Target, the inner membrane protein YgaP-like transmembrane domain-containing protein from Lachnospiraceae: MDILKSTEKRRVIKARLKNILPPTGQRVFLRTDPLCNMDIRSKTIRNLKIYKNCDIDEITERIRDLNLEWDTERIIEANAAILTVLFSYLGIKTGRSWFNLTAAVGICLLVHSLQGWCPILPFLRKKGIRTENEINNEKIALKILRKDFEKDYTTVEELLGMVEKQ

Starting design, an 83-residue minibinder: SEKIKELRKKLEITTEIMIEITDEIYNFIEDNRDEIYDSFFDPNTSDDNDAKVAKVIILLHMLLWYFIDYQVIDRELKIEEKQ

Co-folded model of the target and the binder:
């Protein structure tokens, strides 16, 4: 009885945390306009249709391009970092009121980290900038087309190596 | 092919701007090394020297956003050329 009551209490707390803290890989997707998400998905499908008929070398080149693609999360981090440096520098050199902007950037970055949204997110998603998860989905699909996973394995180290292959 | 020509032109312009910004950053830092150093390490330095550091940071911010545009254009061009 006490174990079951404690388990139920942990489930209620966990459900409330999920309402505030969405899953890591989906937080940006869940805060994006559904029409933008559909457009991004459609473009990924179009790319996969093109590469379905390509040879292994062309698919490998596409995977390398995807490894270099900057995801939404990386761009938000870089933009916030540059603004933090700028506003903090101005706060030290020009006047302390600039630190108000530093704090605002920090709050925006915190909201992005916790819930997935930030003020530049709609702009980035309209441009077709993809999340890390969305880029990885295309990479995995290309690796399936390249038949990377059709080999046998004997150890979990070999299994992980098959997934990690570039 | 009219779409491909448009995208190639946009990519060329974006690349040229990125090169110009990169060259401006390098030359500006080289031409103002003492003033930038003084902004970091001399507490009595002038507002003009502090503005030079802010300019470098603003140019880096501009370069970031042109690189994002470059990525979007390059991705679209590669897709169109494959079709």

The site was a long, mostly helical surface. The binder's second helix lay across a largely hydrophobic centre that included target Trp70, Ile82 and Leu86, along with the polar Asn79. Target Tyr89 and Lys93 marked one end, and target Tyr51, Glu58 and Asp65 the other. All structures and binding effects described here were computed, not measured.

## Mutant 1

With Val53→Gly, Lys78→Tyr and Gln83→Trp, predicted affinity was far lower than for the starting design, which remained the current lead. Binder Val53 had rested against target Tyr89, Lys78 had paired with target Asp65, and Gln83 had contacted target Ile50. The mutant could not be placed reliably on the target, so the damage could not be traced to any one contact.

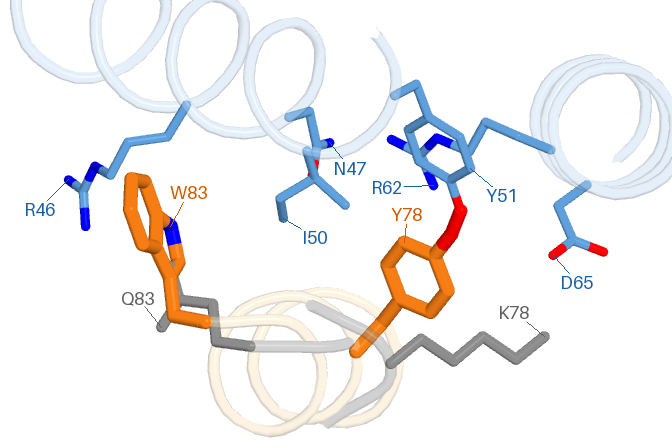
Binder Lys78→Tyr and Gln83→Trp, with old side chains in gray, new ones in orange, and target residues including Ile50, Tyr51 and Asp65 in blue. The close-ups each come from a single predicted structure, whose polar contacts are dashed; the text follows the consensus of the predictions, so the two can differ.

## Mutant 2

Lys78→Tyr with Ile79→Ser was predicted to be deleterious and was not kept. Binder Tyr78 packed against and hydrogen-bonded to target Tyr51, but the salt bridge to target Asp65 was gone. Binder position 79 exchanged packing on target Asn47 for a hydrogen bond. The new interactions apparently did not repay those lost, perhaps because exposed hydrogen bonds must compete with water.

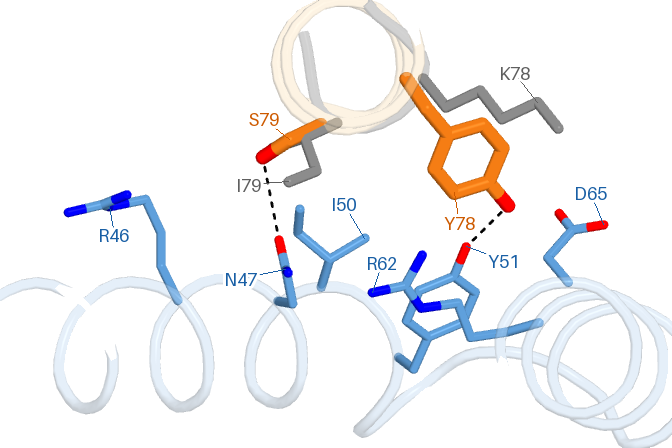
Binder Lys78→Tyr and Ile79→Ser with target Asn47, Tyr51 and Asp65.

## Mutant 3

When Val53→Lys, Phe67→Val and Lys82→Met were combined, predicted affinity fell sharply. In the current lead, Val53 and Phe67 met target Tyr89 and Trp70, respectively, while Lys82 lay across target Ile50 and Tyr51 and paired with target Glu58. Methionine cannot form that salt bridge, but no dependable complex emerged, and the substitutions could not be judged separately.

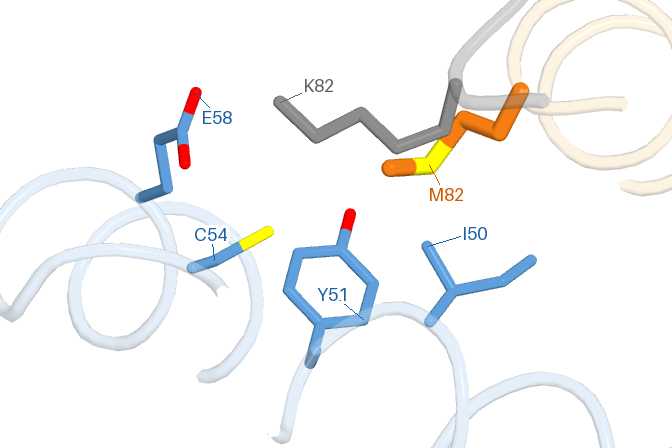
Binder Lys82→Met with target Ile50, Tyr51 and Glu58.

## Mutant 4

Phe67→Ile alone lowered predicted affinity. The binder's phenylalanine had packed against target Trp70, and the mutant's binding mode was uncertain. Because isoleucine is also hydrophobic, the result suggested that the flat shape of the phenyl ring mattered beside the target's indole.

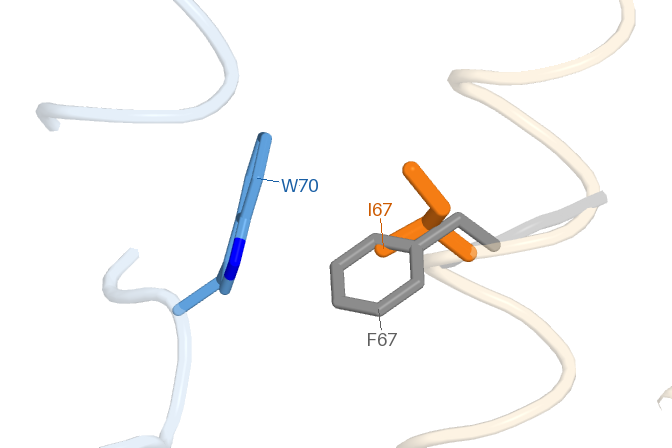
Binder Phe67→Ile with target Trp70.

## Mutant 5

With Phe40→Leu, predicted affinity rose, and this mutant became the current lead. Leucine kept the contact with target Tyr89, and neighbouring binder Ser39 gained a backbone hydrogen bond to that tyrosine. The smaller side chain may have let the end of the first helix settle more favorably, although distant contacts were also gained and lost.

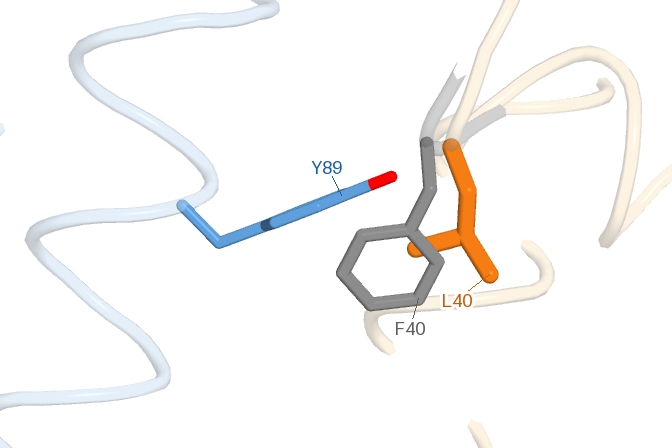
Binder Phe40→Leu with target Tyr89.

## Mutant 6

Asp42→Asn and Asp50→Ile together were predicted to be beneficial, and both were carried forward. In the binder's loop, Asn42 turned a marginal contact with target Lys93 into a backbone hydrogen bond. On the second helix, Asp50 had touched only that lysine, whereas Ile50 also reached target Tyr89 and Thr94. Binder residues 39 and 40 lost some contact with the tyrosine. A nonpolar side chain plausibly suited the ring and the lysine's hydrocarbon stem, though neither substitution was tested alone.

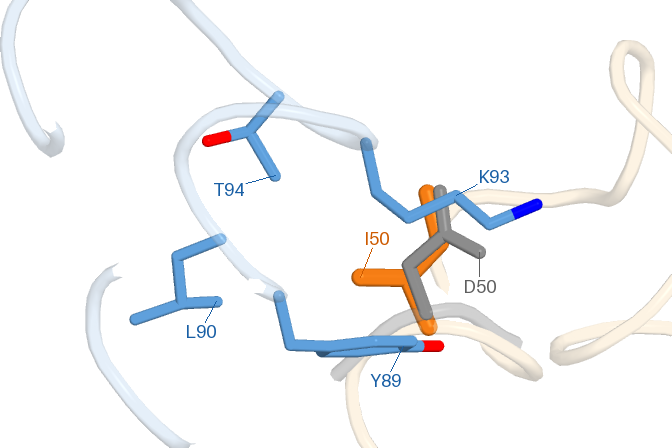
Binder Asp50→Ile with target Tyr89, Leu90, Lys93 and Thr94.

## Mutant 7

Gln71→Val gave lower predicted affinity than the current lead. The binder's glutamine had hydrogen-bonded to the backbone of target Leu68 and Trp70 and leaned on the tryptophan. Valine, shorter and lacking an amide, made no lasting contact. A new contact between binder Val72 and target Ile129 apparently did not compensate.

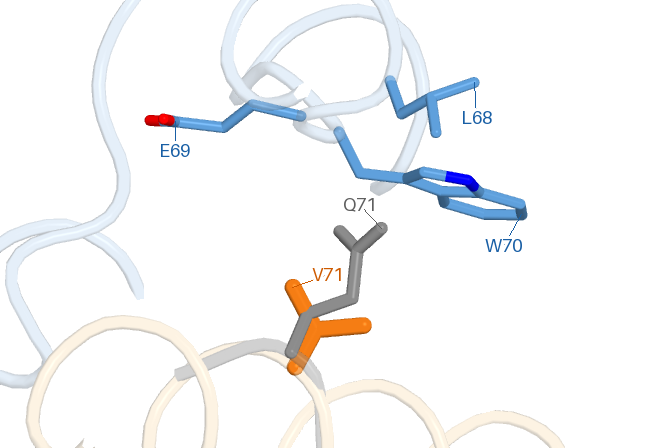
Binder Gln71→Val with target Leu68, Glu69 and Trp70.

## Mutant 8

Phe67→Pro with Glu76→Gly was predicted to be strongly deleterious. The binder lost its ring contact with target Trp70 and its salt bridge to target Arg46, and neither replacement engaged the target steadily. Binder Trp65 also lost its hydrogen bond to target Asn79. Proline and glycine both tend to destabilize helices, which may have compounded these losses.

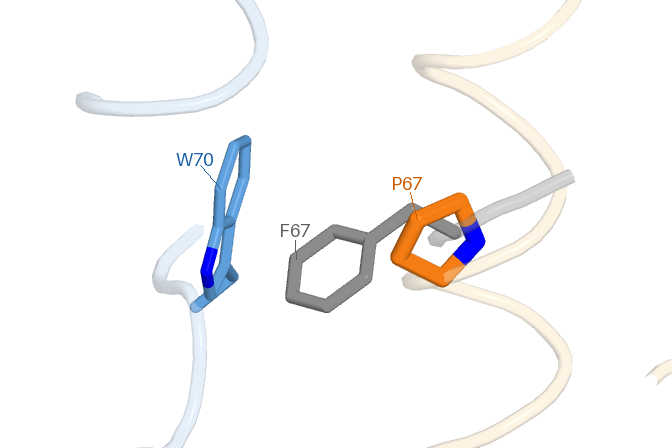
Binder Phe67→Pro with target Trp70.

## Mutant 9

After the single substitution Val53→Arg, predicted affinity fell steeply. The binder's valine had sat against target Tyr89, and no trustworthy bound arrangement was found for arginine. A long, charged side chain probably fitted poorly where a compact, nonpolar one had been. Loss of this valine could also have contributed in mutants 1 and 3.

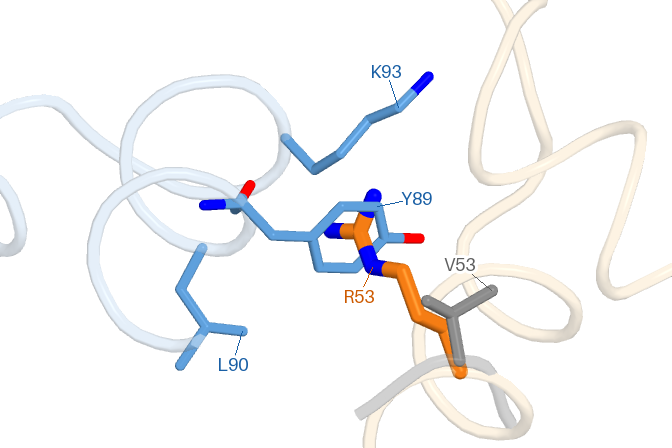
Binder Val53→Arg, laid onto the current lead's pose, with target Tyr89, Leu90 and Lys93.

## Mutant 10

Arg75→Ser was predicted to be neutral and was not adopted. The binder's arginine had formed a salt bridge with target Glu69 and a hydrogen bond to the backbone of target Gly128, while serine only grazed target Arg62. Those bonds seemed to offer little net benefit, possibly because ordering and desolvating an arginine is costly.

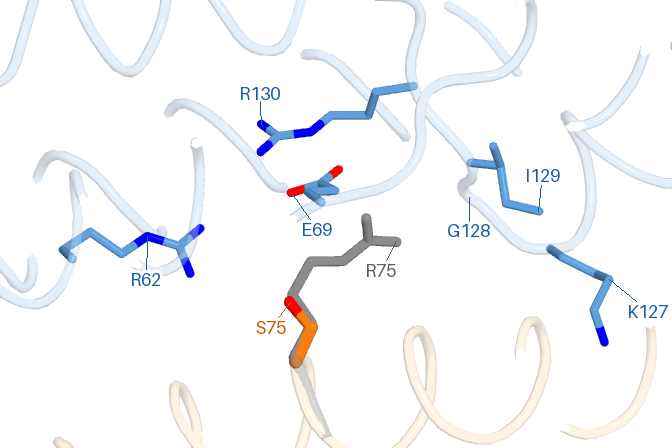
Binder Arg75→Ser with target Arg62, Glu69, Gly128 and Arg130.

## Mutant 11

Glu80→Trp left predicted affinity essentially unchanged, and the current lead stood. Both side chains merely brushed target Arg46, suggesting that this binder position was too peripheral for a large ring to help. Added packing of binder Val72 on target Ile129 and binder Ile79 on target Arg46 brought no evident gain.

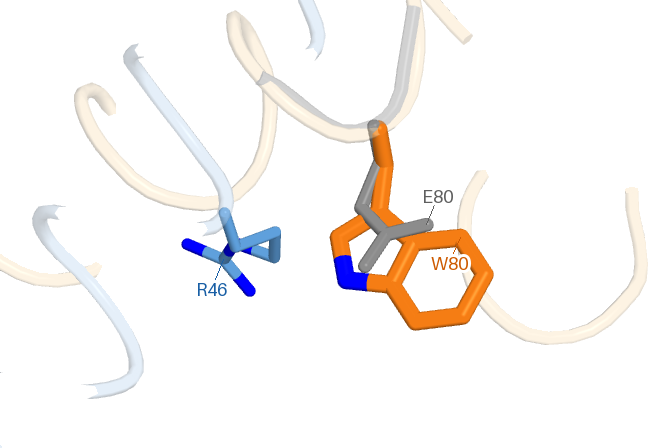
Binder Glu80→Trp with target Arg46.

## Mutant 12

For Val53→Gln with Gln71→Tyr, predicted affinity was much lower. Binder Gln53 still contacted target Tyr89, but placed a polar amide at a previously nonpolar position. Binder Tyr71 made no stable contact, forfeiting the hydrogen bonds to the backbone of target Leu68 and Trp70. Both changes probably contributed, in keeping with the single substitutions at these positions.

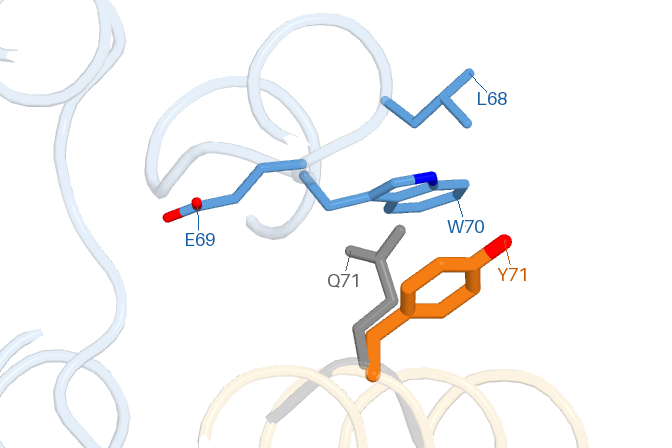
Binder Gln71→Tyr with target Leu68, Glu69 and Trp70.

## Mutant 13

Ser39→Gly, Pro43→Asp and Leu60→Ile raised predicted affinity, and all three entered the current lead. Binder Gly39 replaced serine's side-chain hydrogen bond to target Tyr89 with a backbone one and kept the bond to target Lys93. Like their predecessors, binder Asp43 and Ile60 only skimmed target Lys93 and Ile82, respectively. Binder Ile79 gained contact with target Arg46. Glycine's flexibility or aspartate's attraction to the lysine may have helped, but the contacts did not clearly explain the gain.

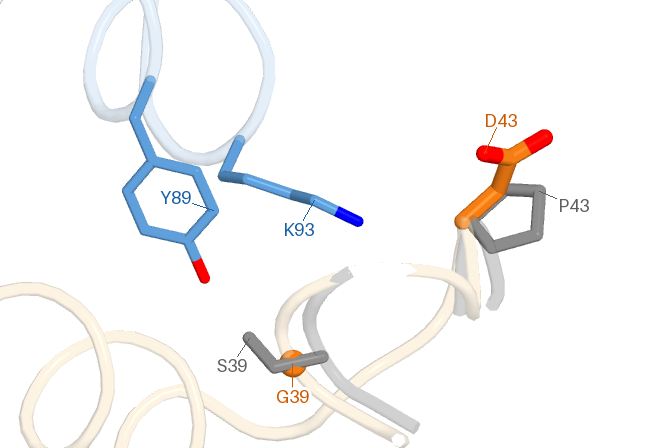
Binder Ser39→Gly and Pro43→Asp with target Tyr89 and Lys93.

## Mutant 14

The combination of Glu6→Lys, Ile50→Val and Ala54→Val in the binder was predicted to be neutral and was not retained. Position 6 had no lasting target contact in either form. Val50 kept the contact with target Lys93 and added target Tyr89, while Val54 packed against target Leu86, Tyr89 and Leu90, which alanine had scarcely reached. Why this extra packing gave no advantage was unclear.

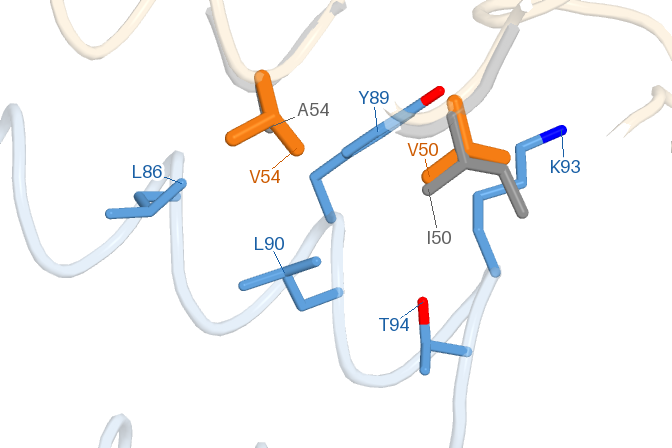
Binder Ile50→Val and Ala54→Val with target Leu86, Tyr89, Leu90 and Lys93.

## Mutant 15

Leu40→Phe, Leu64→Arg and Phe67→Trp produced a large fall in predicted affinity. Binder Phe40 made a backbone hydrogen bond to target Lys93 but reversed an earlier favorable substitution. Binder Arg64 gave up leucine's contacts with target Trp70 and Ile82 and hydrogen-bonded to target Asn79, which lost its bond to binder His61. Binder Trp67 hardly met target Trp70. Charge and extra bulk in the hydrophobic centre were likely causes, though their shares were unresolved.

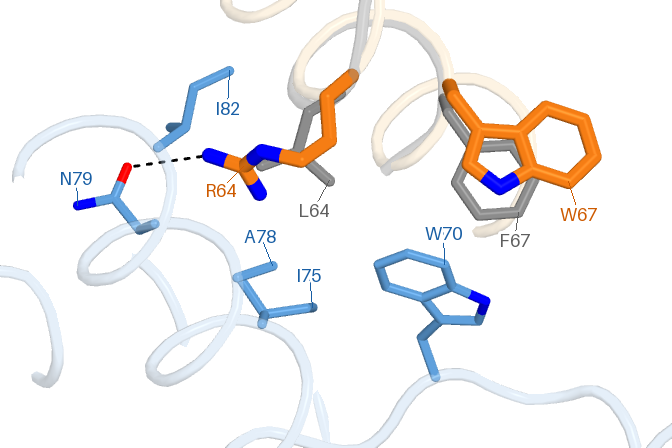
Binder Leu64→Arg and Phe67→Trp with target Trp70, Ala78, Asn79 and Ile82.

## Final design and target preferences

Mutant 13 was the best design overall, with far higher predicted affinity than the start. It carried Ser39→Gly, Phe40→Leu, Asp42→Asn, Pro43→Asp, Asp50→Ile and Leu60→Ile.

Final sequence: SEKIKELRKKLEITTEIMIEITDEIYNFIEDNRDEIYDGLFNDNTSDDNIAKVAKVIILIHMLLWYFIDYQVIDRELKIEEKQ

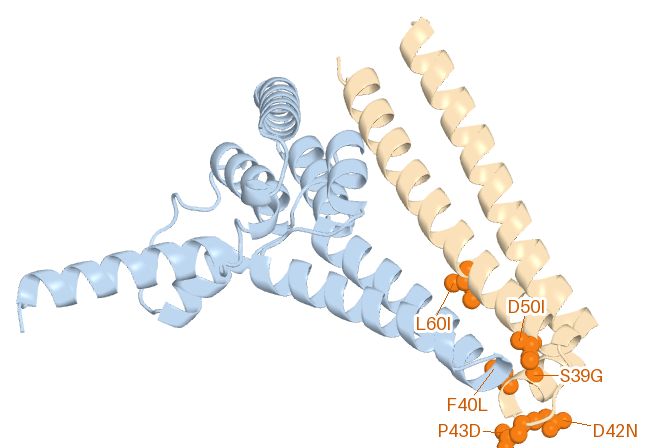
The final complex, with the target in pale blue, the binder in pale orange, and side chains that differ from the start as orange spheres.

The predictions most clearly favored a compact, nonpolar binder Val53 against target Tyr89, the phenyl ring of binder Phe67 against target Trp70, and the amide of binder Gln71 on the backbone of target Leu68 and Trp70. Binder Ile57, His61, Leu64, Trp65 and Ile68 covered the hydrophobic centre, with the histidine and tryptophan hydrogen-bonding to target Asn79. Binder Asp69, Lys78 and Lys82 paired with target Lys127, Asp65 and Glu58, respectively. None of these central or charged residues was substituted alone, so their importance was less certain.

Near target Tyr89 and Lys93, the predictions favored leucine over phenylalanine at binder position 40 and, within combined substitutions, a branched nonpolar residue at 50 and backbone hydrogen bonds involving Gly39 and Asn42. Binder positions 75 and 80 tolerated the changes tried. The predictions argued against arginine at binder position 53, isoleucine at 67 and valine at 71. Less directly, they also disfavored other polar residues or glycine at 53, other replacements at 67 and 71, charge at 64, loss of the lysine salt bridges, and helix-breaking residues within the second helix.